# Substitutions in a minibinder against a helix-turn-helix regulator

An arginine projecting from a helix, ringed by acidic and hydrophobic binder side chains, was the most distinctive residue of this site. It belonged to the target, a helix-turn-helix transcriptional regulator from Pseudoalteromonas.

Target sequence: MDKLLTADELAIFLRTSRAQIYNTINKGGDGVDIPQSIKLGRRRLWPRCAIDQWVEHKLSEMKDKTPEEVIITAEKTINRI

Starting binder, 71 residues: SPTIDDLIDLAYENLPNKKAMIIEKKLDVAKATSSINVIKRILREVLAIIREEDEDTYRQAVQIANEILAQ

Predicted structure:
């Protein structure tokens, strides 16, 4: 089992806030706009492997886009986080 | 502290984000003090906010608050 991050730790990693992470979850963006979480009882946690996989997927998306599309996609991702 | 963070996360999971943000700011003050009387006052304020929003969340919050005070 990889290290499990809390919402506060994930916020530091993504350079955002706990409030923004939960706002993204409430809008249905977990696993898409932020890495996929798991629930252990009442605790929501993010495995490091899920974070790494999410980053790799985002990098893959950017390689397949025009420079203009990459800029727009990056702005939308940052604004939603 | 882990237990105060559990209460912040509970608020975000179950309450409107605007209310959870208010609760987080109050609990950040509780994290910064060693005064048990200040911590108790903050917890009472937080529990009152939660109770107005959702009774089931309030019951869970009381359990976490008791864990905080048992430390």
């Amino acid at each position: 089992m990889d290290k499990l991050l809390t919402a506060d730790e994930l916020a530091i990693f993504l350079r955002t806030s706990r409030a923004q992470i939960y706002n993204t979850i409430n809008k249905g963006g977990d696993g898409v706009d932020i890495p996929q979480s798991i629930k252990l009882g009442r605790r929501r946690l993010w495995p490091r492997c899920a974070i790494d996989q999410w980053v790799e997927h985002k990098l893959s998306e950017m390689k397949d886009k025009t420079p203009e599309e990459v800029i727009i996609t990056a702005e939308k991702t940052i604004n939603r986080i | 502290s882990p237990t105060i963070d559990d209460l912040i996360d509970l608020a975000y999971e179950n309450l409107p984000n605007k209310k959870a943000m208010i609760i987080e700011k109050k609990l950040d003050v509780a994290k910064a003090t060693s005064s048990i009387n200040v911590i108790k006052r903050i917890l009472r304020e937080v529990l009152a906010i939660i109770r107005e929003e959702d009774e089931d969340t309030y019951r869970q919050a009381v359990q976490i608050a008791n864990e905080i005070l048992a430390q």

All structures were computed, and each change in binding reflected how a structure prediction rated that variant's interface, with nothing measured.

That arginine, target R18, formed salt bridges with binder D5, D9 and E24 and lay against binder I8 and Y12. The site also included the target's helical A19, Y22, N23 and N26, and a basic stretch of R42, R43 and R44.

## Step 1: L to F at position 10, M to Q at position 21

Binder L10, in helix 1, had no lasting target contact, while M21, in helix 2, rested on target A19. Predicted binding improved, and this variant became the current lead. F10 made no lasting contact either, Q21 still rested on A19, and binder N17 lost its hydrogen bond to target N26. The contacts did not explain the gain, and neither substitution could be credited alone.

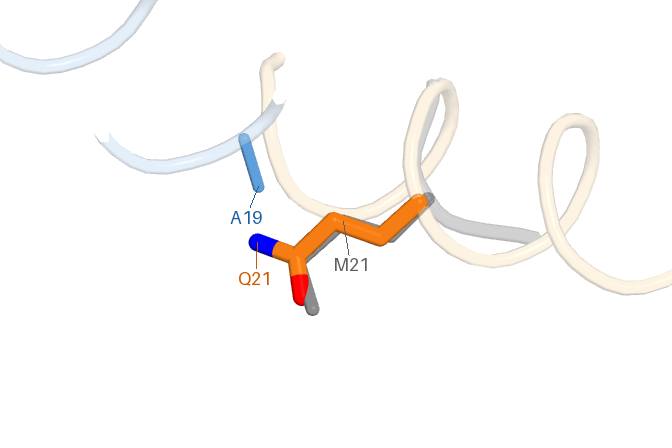
M to Q at position 21 beside target A19, with the old side chain gray, the new one orange and target residues blue. The close-ups each come from a single predicted structure, whose polar contacts are dashed; a bond that most other predictions lack is treated as absent in the text.

## Step 2: N to D at position 66

Binder N66, in helix 4, did not engage the target. Predicted binding was essentially unchanged, and the current lead stayed. The added charge found no target partner.

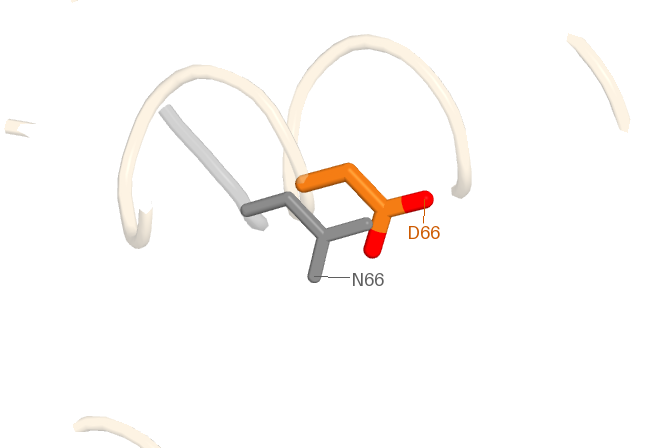
N to D at position 66, with no target residue near enough to draw.

## Step 3: P to A at position 2

Binder P2, in the N-terminal loop, had no regular target contact. The substitution improved predicted binding and was carried forward. A2 grazed target R42 and R43. Removing the rigid proline may have let the terminus settle beside these arginines.

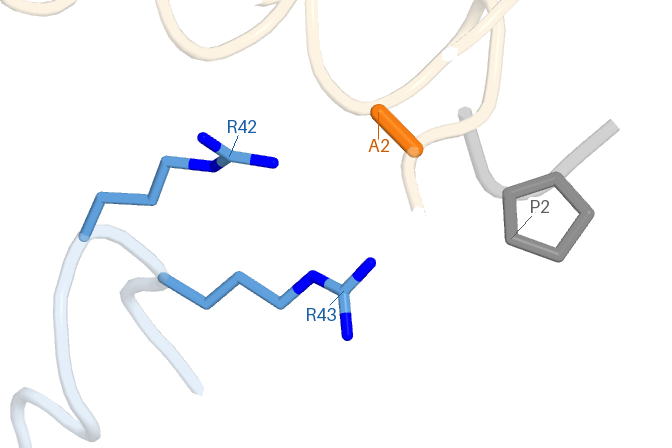
P to A at position 2 near target R42 and R43, with the old binder overlaid on the new pose.

## Step 4: A to P at position 2, Q to M at position 21

Binder A2 grazed target R42 and R43, and Q21 lay against target A19. With both reverted, predicted binding was reduced, so A2 and Q21 stayed. P2 lost the light arginine contacts and M21 still met A19, while binder N17 regained its bond to target N26 and binder I64 leaned on target R42. Proline's return could account for the loss, consistent with step 3, leaving the effect of position 21 unresolved.

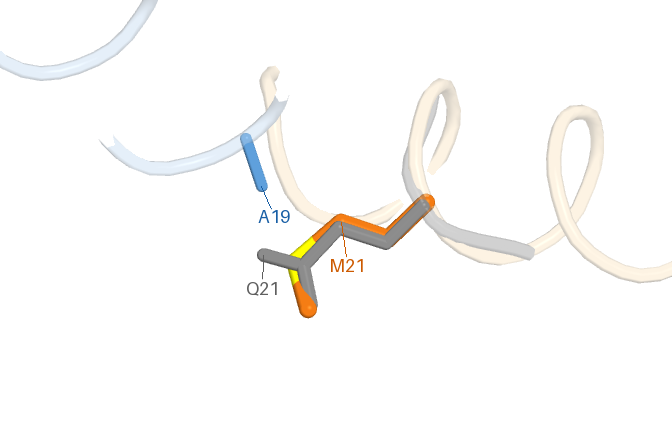
Q to M at position 21 beside target A19.

## Step 5: I to V at position 8, D to E at position 9

In binder helix 1, I8 lay against target R18, while D9 formed a salt bridge with R18 and both touched and hydrogen-bonded to target Y22. Predicted binding was sharply reduced, and the pair was dropped. V8 and E9 kept those contacts, and binder E13 even gained bonds to target Y22 and K39. The contacts did not explain the loss, though a shorter hydrophobe or longer acid may have fitted R18 less well.

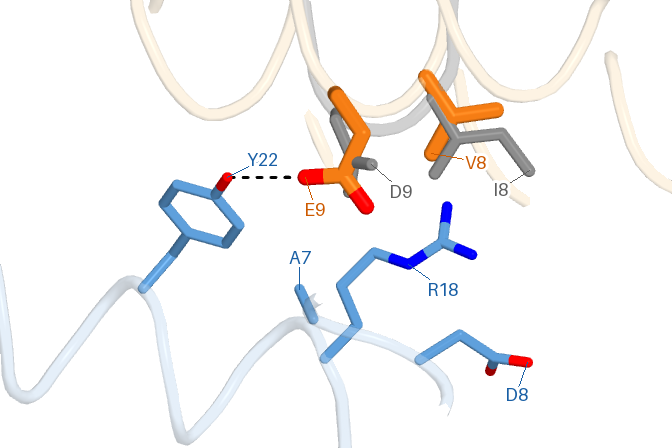
I to V at position 8 and D to E at position 9, with target A7, D8, R18 and Y22.

## Step 6: K to S at position 25, I to V at position 42

Neither binder K25, in helix 2, nor I42, in helix 3, held a target contact. The pair left predicted binding about the same and was not kept. Both smaller replacements also stayed off the interface.

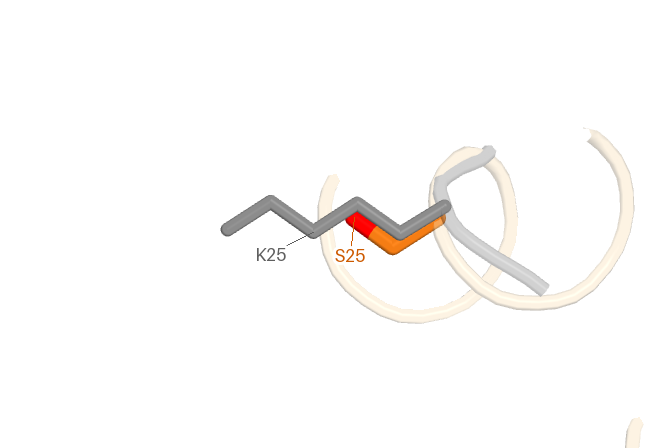
K to S at position 25, with no target residue in drawing range.

## Step 7: R to K at position 51

Binder R51 sat in helix 3 without a steady target partner. Predicted binding held level, and the current lead stood. Lysine preserved the charge and likewise found no partner.

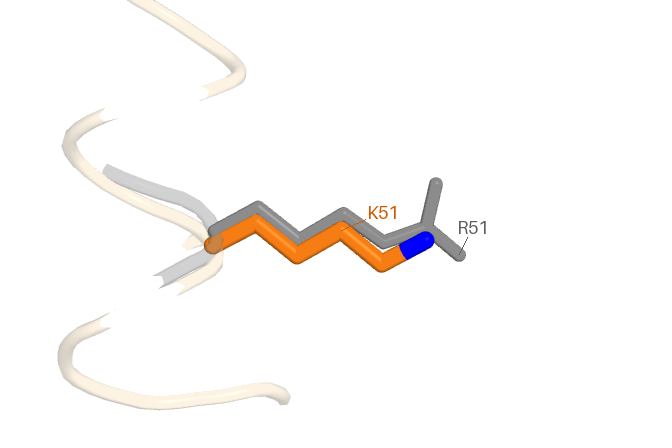
R to K at position 51, with no target residue close enough to show.

## Step 8: E to D at position 13

Binder E13, in helix 1, lay against target Y22 and formed a salt bridge with target R44. Predicted binding was reduced, so glutamate stayed. D13 kept the bridge but lost the ring contact, suggesting that glutamate's extra methylene let it serve both partners.

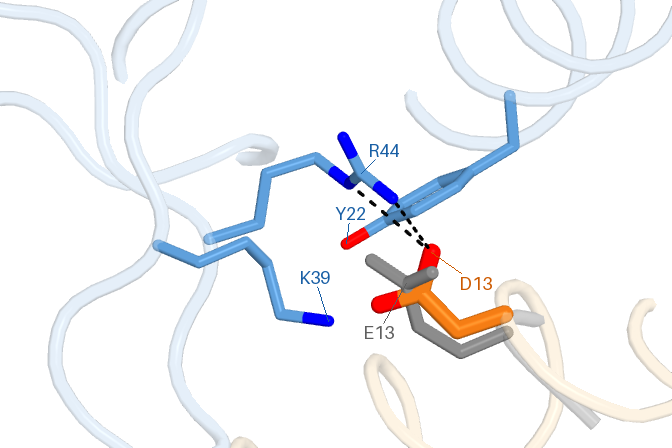
E to D at position 13, with target Y22, K39 and R44.

## Step 9: D to N at position 6

Binder D6, in helix 1, formed a salt bridge with target R43. A large reduction in predicted binding followed, and D6 was retained. N6 had no lasting target contact. Because asparagine is nearly the same size but neutral, the missing charge was the likely cause.

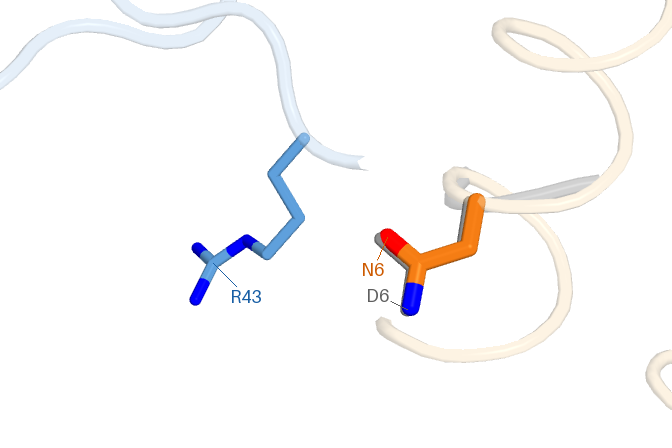
D to N at position 6 beside target R43.

## Step 10: N to Y at position 17, E to Y at position 24

In binder helix 2, N17 hydrogen-bonded to the backbone of target A19, and E24 paired with target R18. Predicted binding was greatly reduced, and neither tyrosine was kept. The complex could not be modelled reliably, so the new contacts were unknown. Added bulk or the loss of either polar interaction might have been responsible.

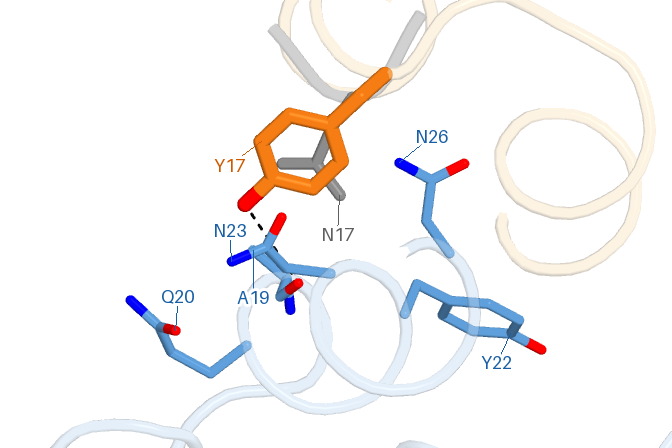
N to Y at position 17, with target A19, Q20, Y22, N23 and N26.

## Step 11: E to K at position 67

Binder E67 reached from helix 4 to form a salt bridge with target R42. Reversing its charge reduced predicted binding, and the current lead stayed. K67 had no steady partner, although binder E13 gained packing against target R44. Lysine was probably a poor match for this positive patch.

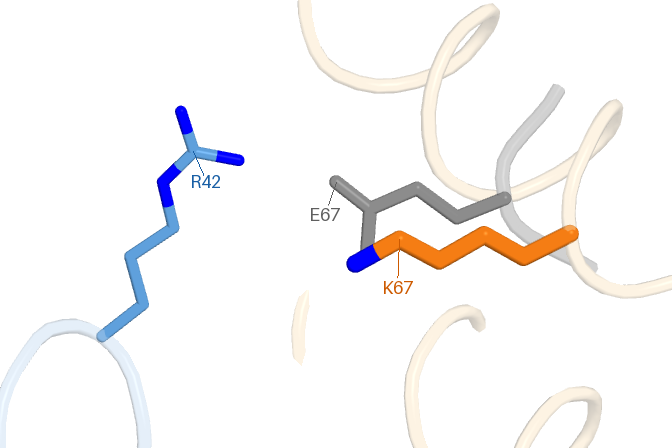
E to K at position 67 beside target R42.

## Step 12: D to Q at position 9

Binder D9 linked target R18 and Y22. Predicted binding was strongly reduced, and the variant was set aside. Q9 lost the R18 salt bridge and the Y22 hydrogen bond, lying against target Y22, R43 and R44 and bonding to the backbone of R42 and R44. Binder D6 also gained packing on target R42 and R43. The new contacts apparently could not replace a well-placed carboxylate.

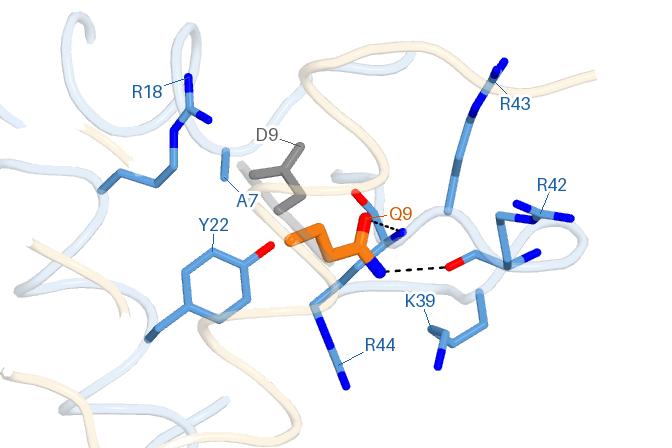
D to Q at position 9, with target A7, R18, Y22, K39, R42, R43 and R44.

## Step 13: E to A at position 13

Binder E13 spanned target Y22 and R44. Alanine reduced predicted binding and was not adopted. A13 only brushed Y22 and lost the salt bridge. As with aspartate, the side chain seemed too short to do both jobs.

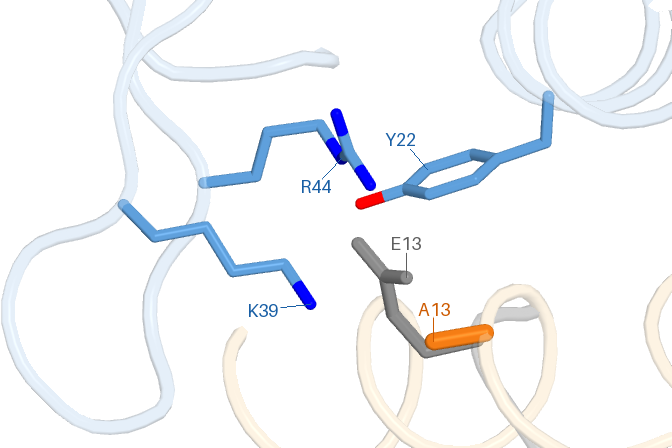
E to A at position 13, with target Y22, K39 and R44.

## Step 14: D to L at position 6, Y to W at position 12

Binder D6 paired with target R43, and Y12, also in helix 1, covered target R18, A19 and Y22. Together the substitutions greatly reduced predicted binding and were dropped. L6 lay against target R42 with no salt bridge, while W12 kept tyrosine's partners. Binder N17 traded its A19 backbone bond for bonds to target N23 and N26, and binder Q21 left A19. Given step 9, the lost charge was a plausible cause, but tryptophan's share remained unknown.

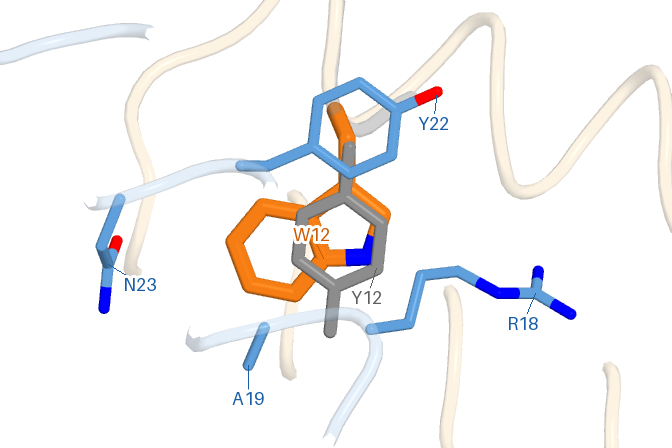
Y to W at position 12, with target R18, A19, Y22 and N23.

## Step 15: E to R at position 13

Binder E13 touched target Y22 and complemented the charge of target R44. Predicted binding was severely reduced, and E13 stayed. No dependable placement of the binder emerged. Repulsion from R44, perhaps with added bulk, could explain why arginine cost more than aspartate or alanine had.

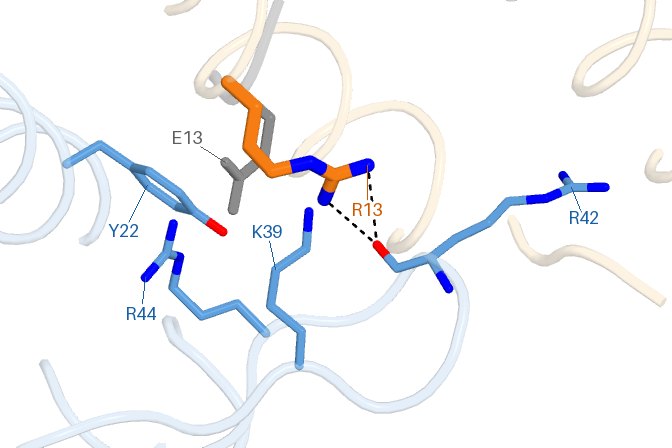
E to R at position 13, with target Y22, K39, R42 and R44.

## Step 16: V to A at position 29

Binder V29, in helix 2, had no persistent target contact. Predicted binding improved, and A29 joined the current lead. Alanine made no such contact either, but binder D5 no longer sat close to the like-charged target D8. That relief was a doubtful explanation, since it also occurred in steps 5, 9 and 12. The effect was presumably indirect.

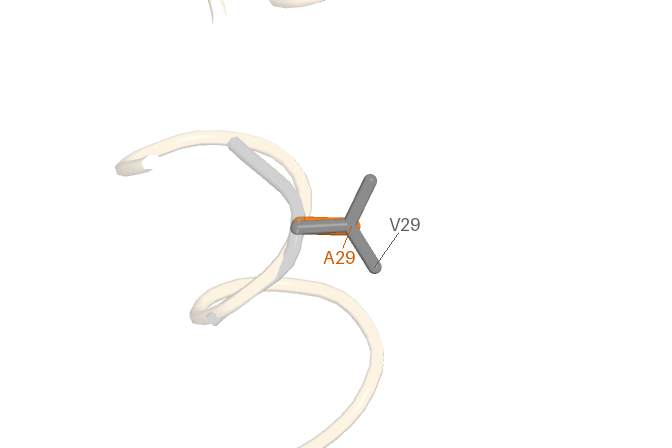
V to A at position 29, with no target residue near enough to appear.

## Step 17: I to W at position 8

Binder I8 rested against target R18. With tryptophan, predicted binding was greatly reduced, and isoleucine was retained. The binder's placement became too uncertain to assign contacts. The large indole probably did not fit beside R18.

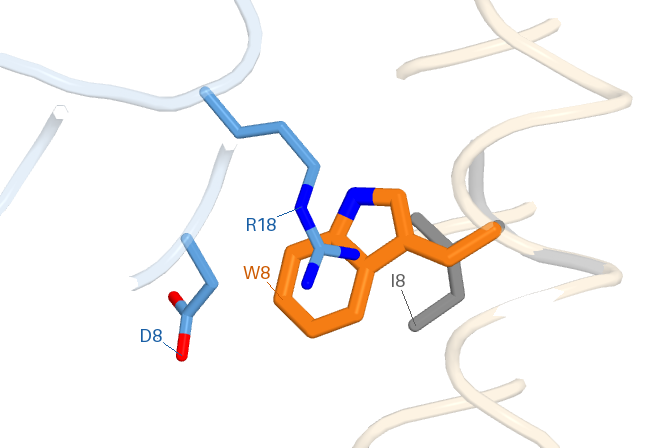
I to W at position 8 near target D8 and R18, with the variant overlaid on the earlier design's pose.

## Step 18: Q to H at position 21

Binder Q21 sat against target A19. The substitution reduced predicted binding and was not carried forward. H21 only skimmed A19, while binder N17 regained its bond to target N26. The rigid ring may have followed this surface less well than the flexible glutamine or methionine.

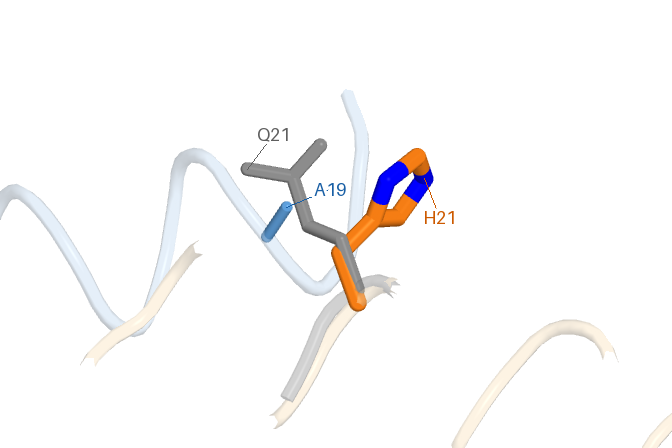
Q to H at position 21 beside target A19.

## Step 19: N to V at position 17, E to G at position 67

Binder N17 bonded to the backbone of target A19, and E67 paired with target R42. Predicted binding was steeply reduced, leaving the current lead in place. V17 made only glancing contact with target A19, N23 and N26, and G67 had no partner. Binder D9 lost its hold on target Y22, while binder E13 gained a hydrogen bond to it. Losing both original polar interactions probably mattered, though their shares could not be separated.

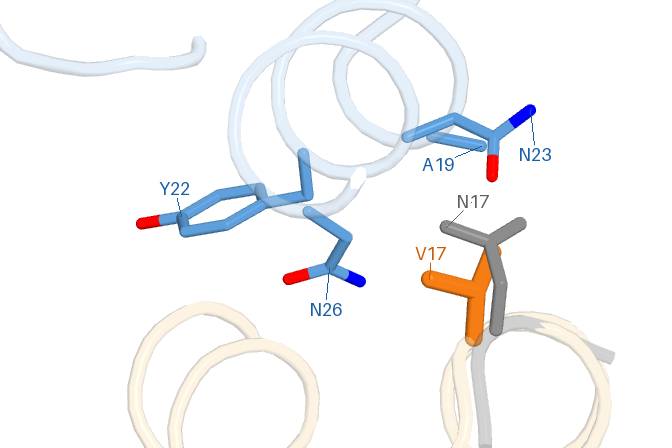
N to V at position 17, with target A19, Y22, N23 and N26.

## The final design

The best design was the lead from step 16: SATIDDLIDFAYENLPNKKAQIIEKKLDAAKATSSINVIKRILREVLAIIREEDEDTYRQAVQIANEILAQ

It carried L to F at position 10, M to Q at position 21, P to A at position 2 and V to A at position 29. Its predicted binding was greatly improved over the start, and its interface was modelled with confidence.

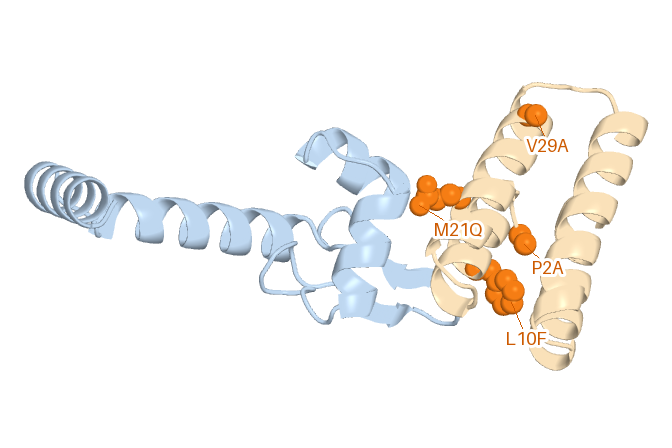
The final complex, with the target pale blue, the binder pale orange and side chains that differ from the start as orange spheres.

## What the predictions favored

The predictions favored an acidic binder face against this arginine-rich site. Binder D5, D9 and E24 paired with target R18, while binder D6, E13 and E67 paired with target R43, R44 and R42, respectively. Length appeared to matter alongside charge, with glutamate preferred at position 13 and aspartate the best supported choice at position 9, both reaching target Y22.

Among those acids, the favored binder had a medium-sized hydrophobe at position 8, tyrosine at 12, a small hydrogen-bonding asparagine at 17 and a flexible glutamine at 21. Alanine was preferred at positions 2 and 29, outside the main contacts.

The predictions argued against neutralizing or reversing the interface acids, shortening residue 13, and placing tryptophan at 8, histidine at 21 or proline at 2. Extra contacts elsewhere did not make up for a lost salt bridge to the target's arginines.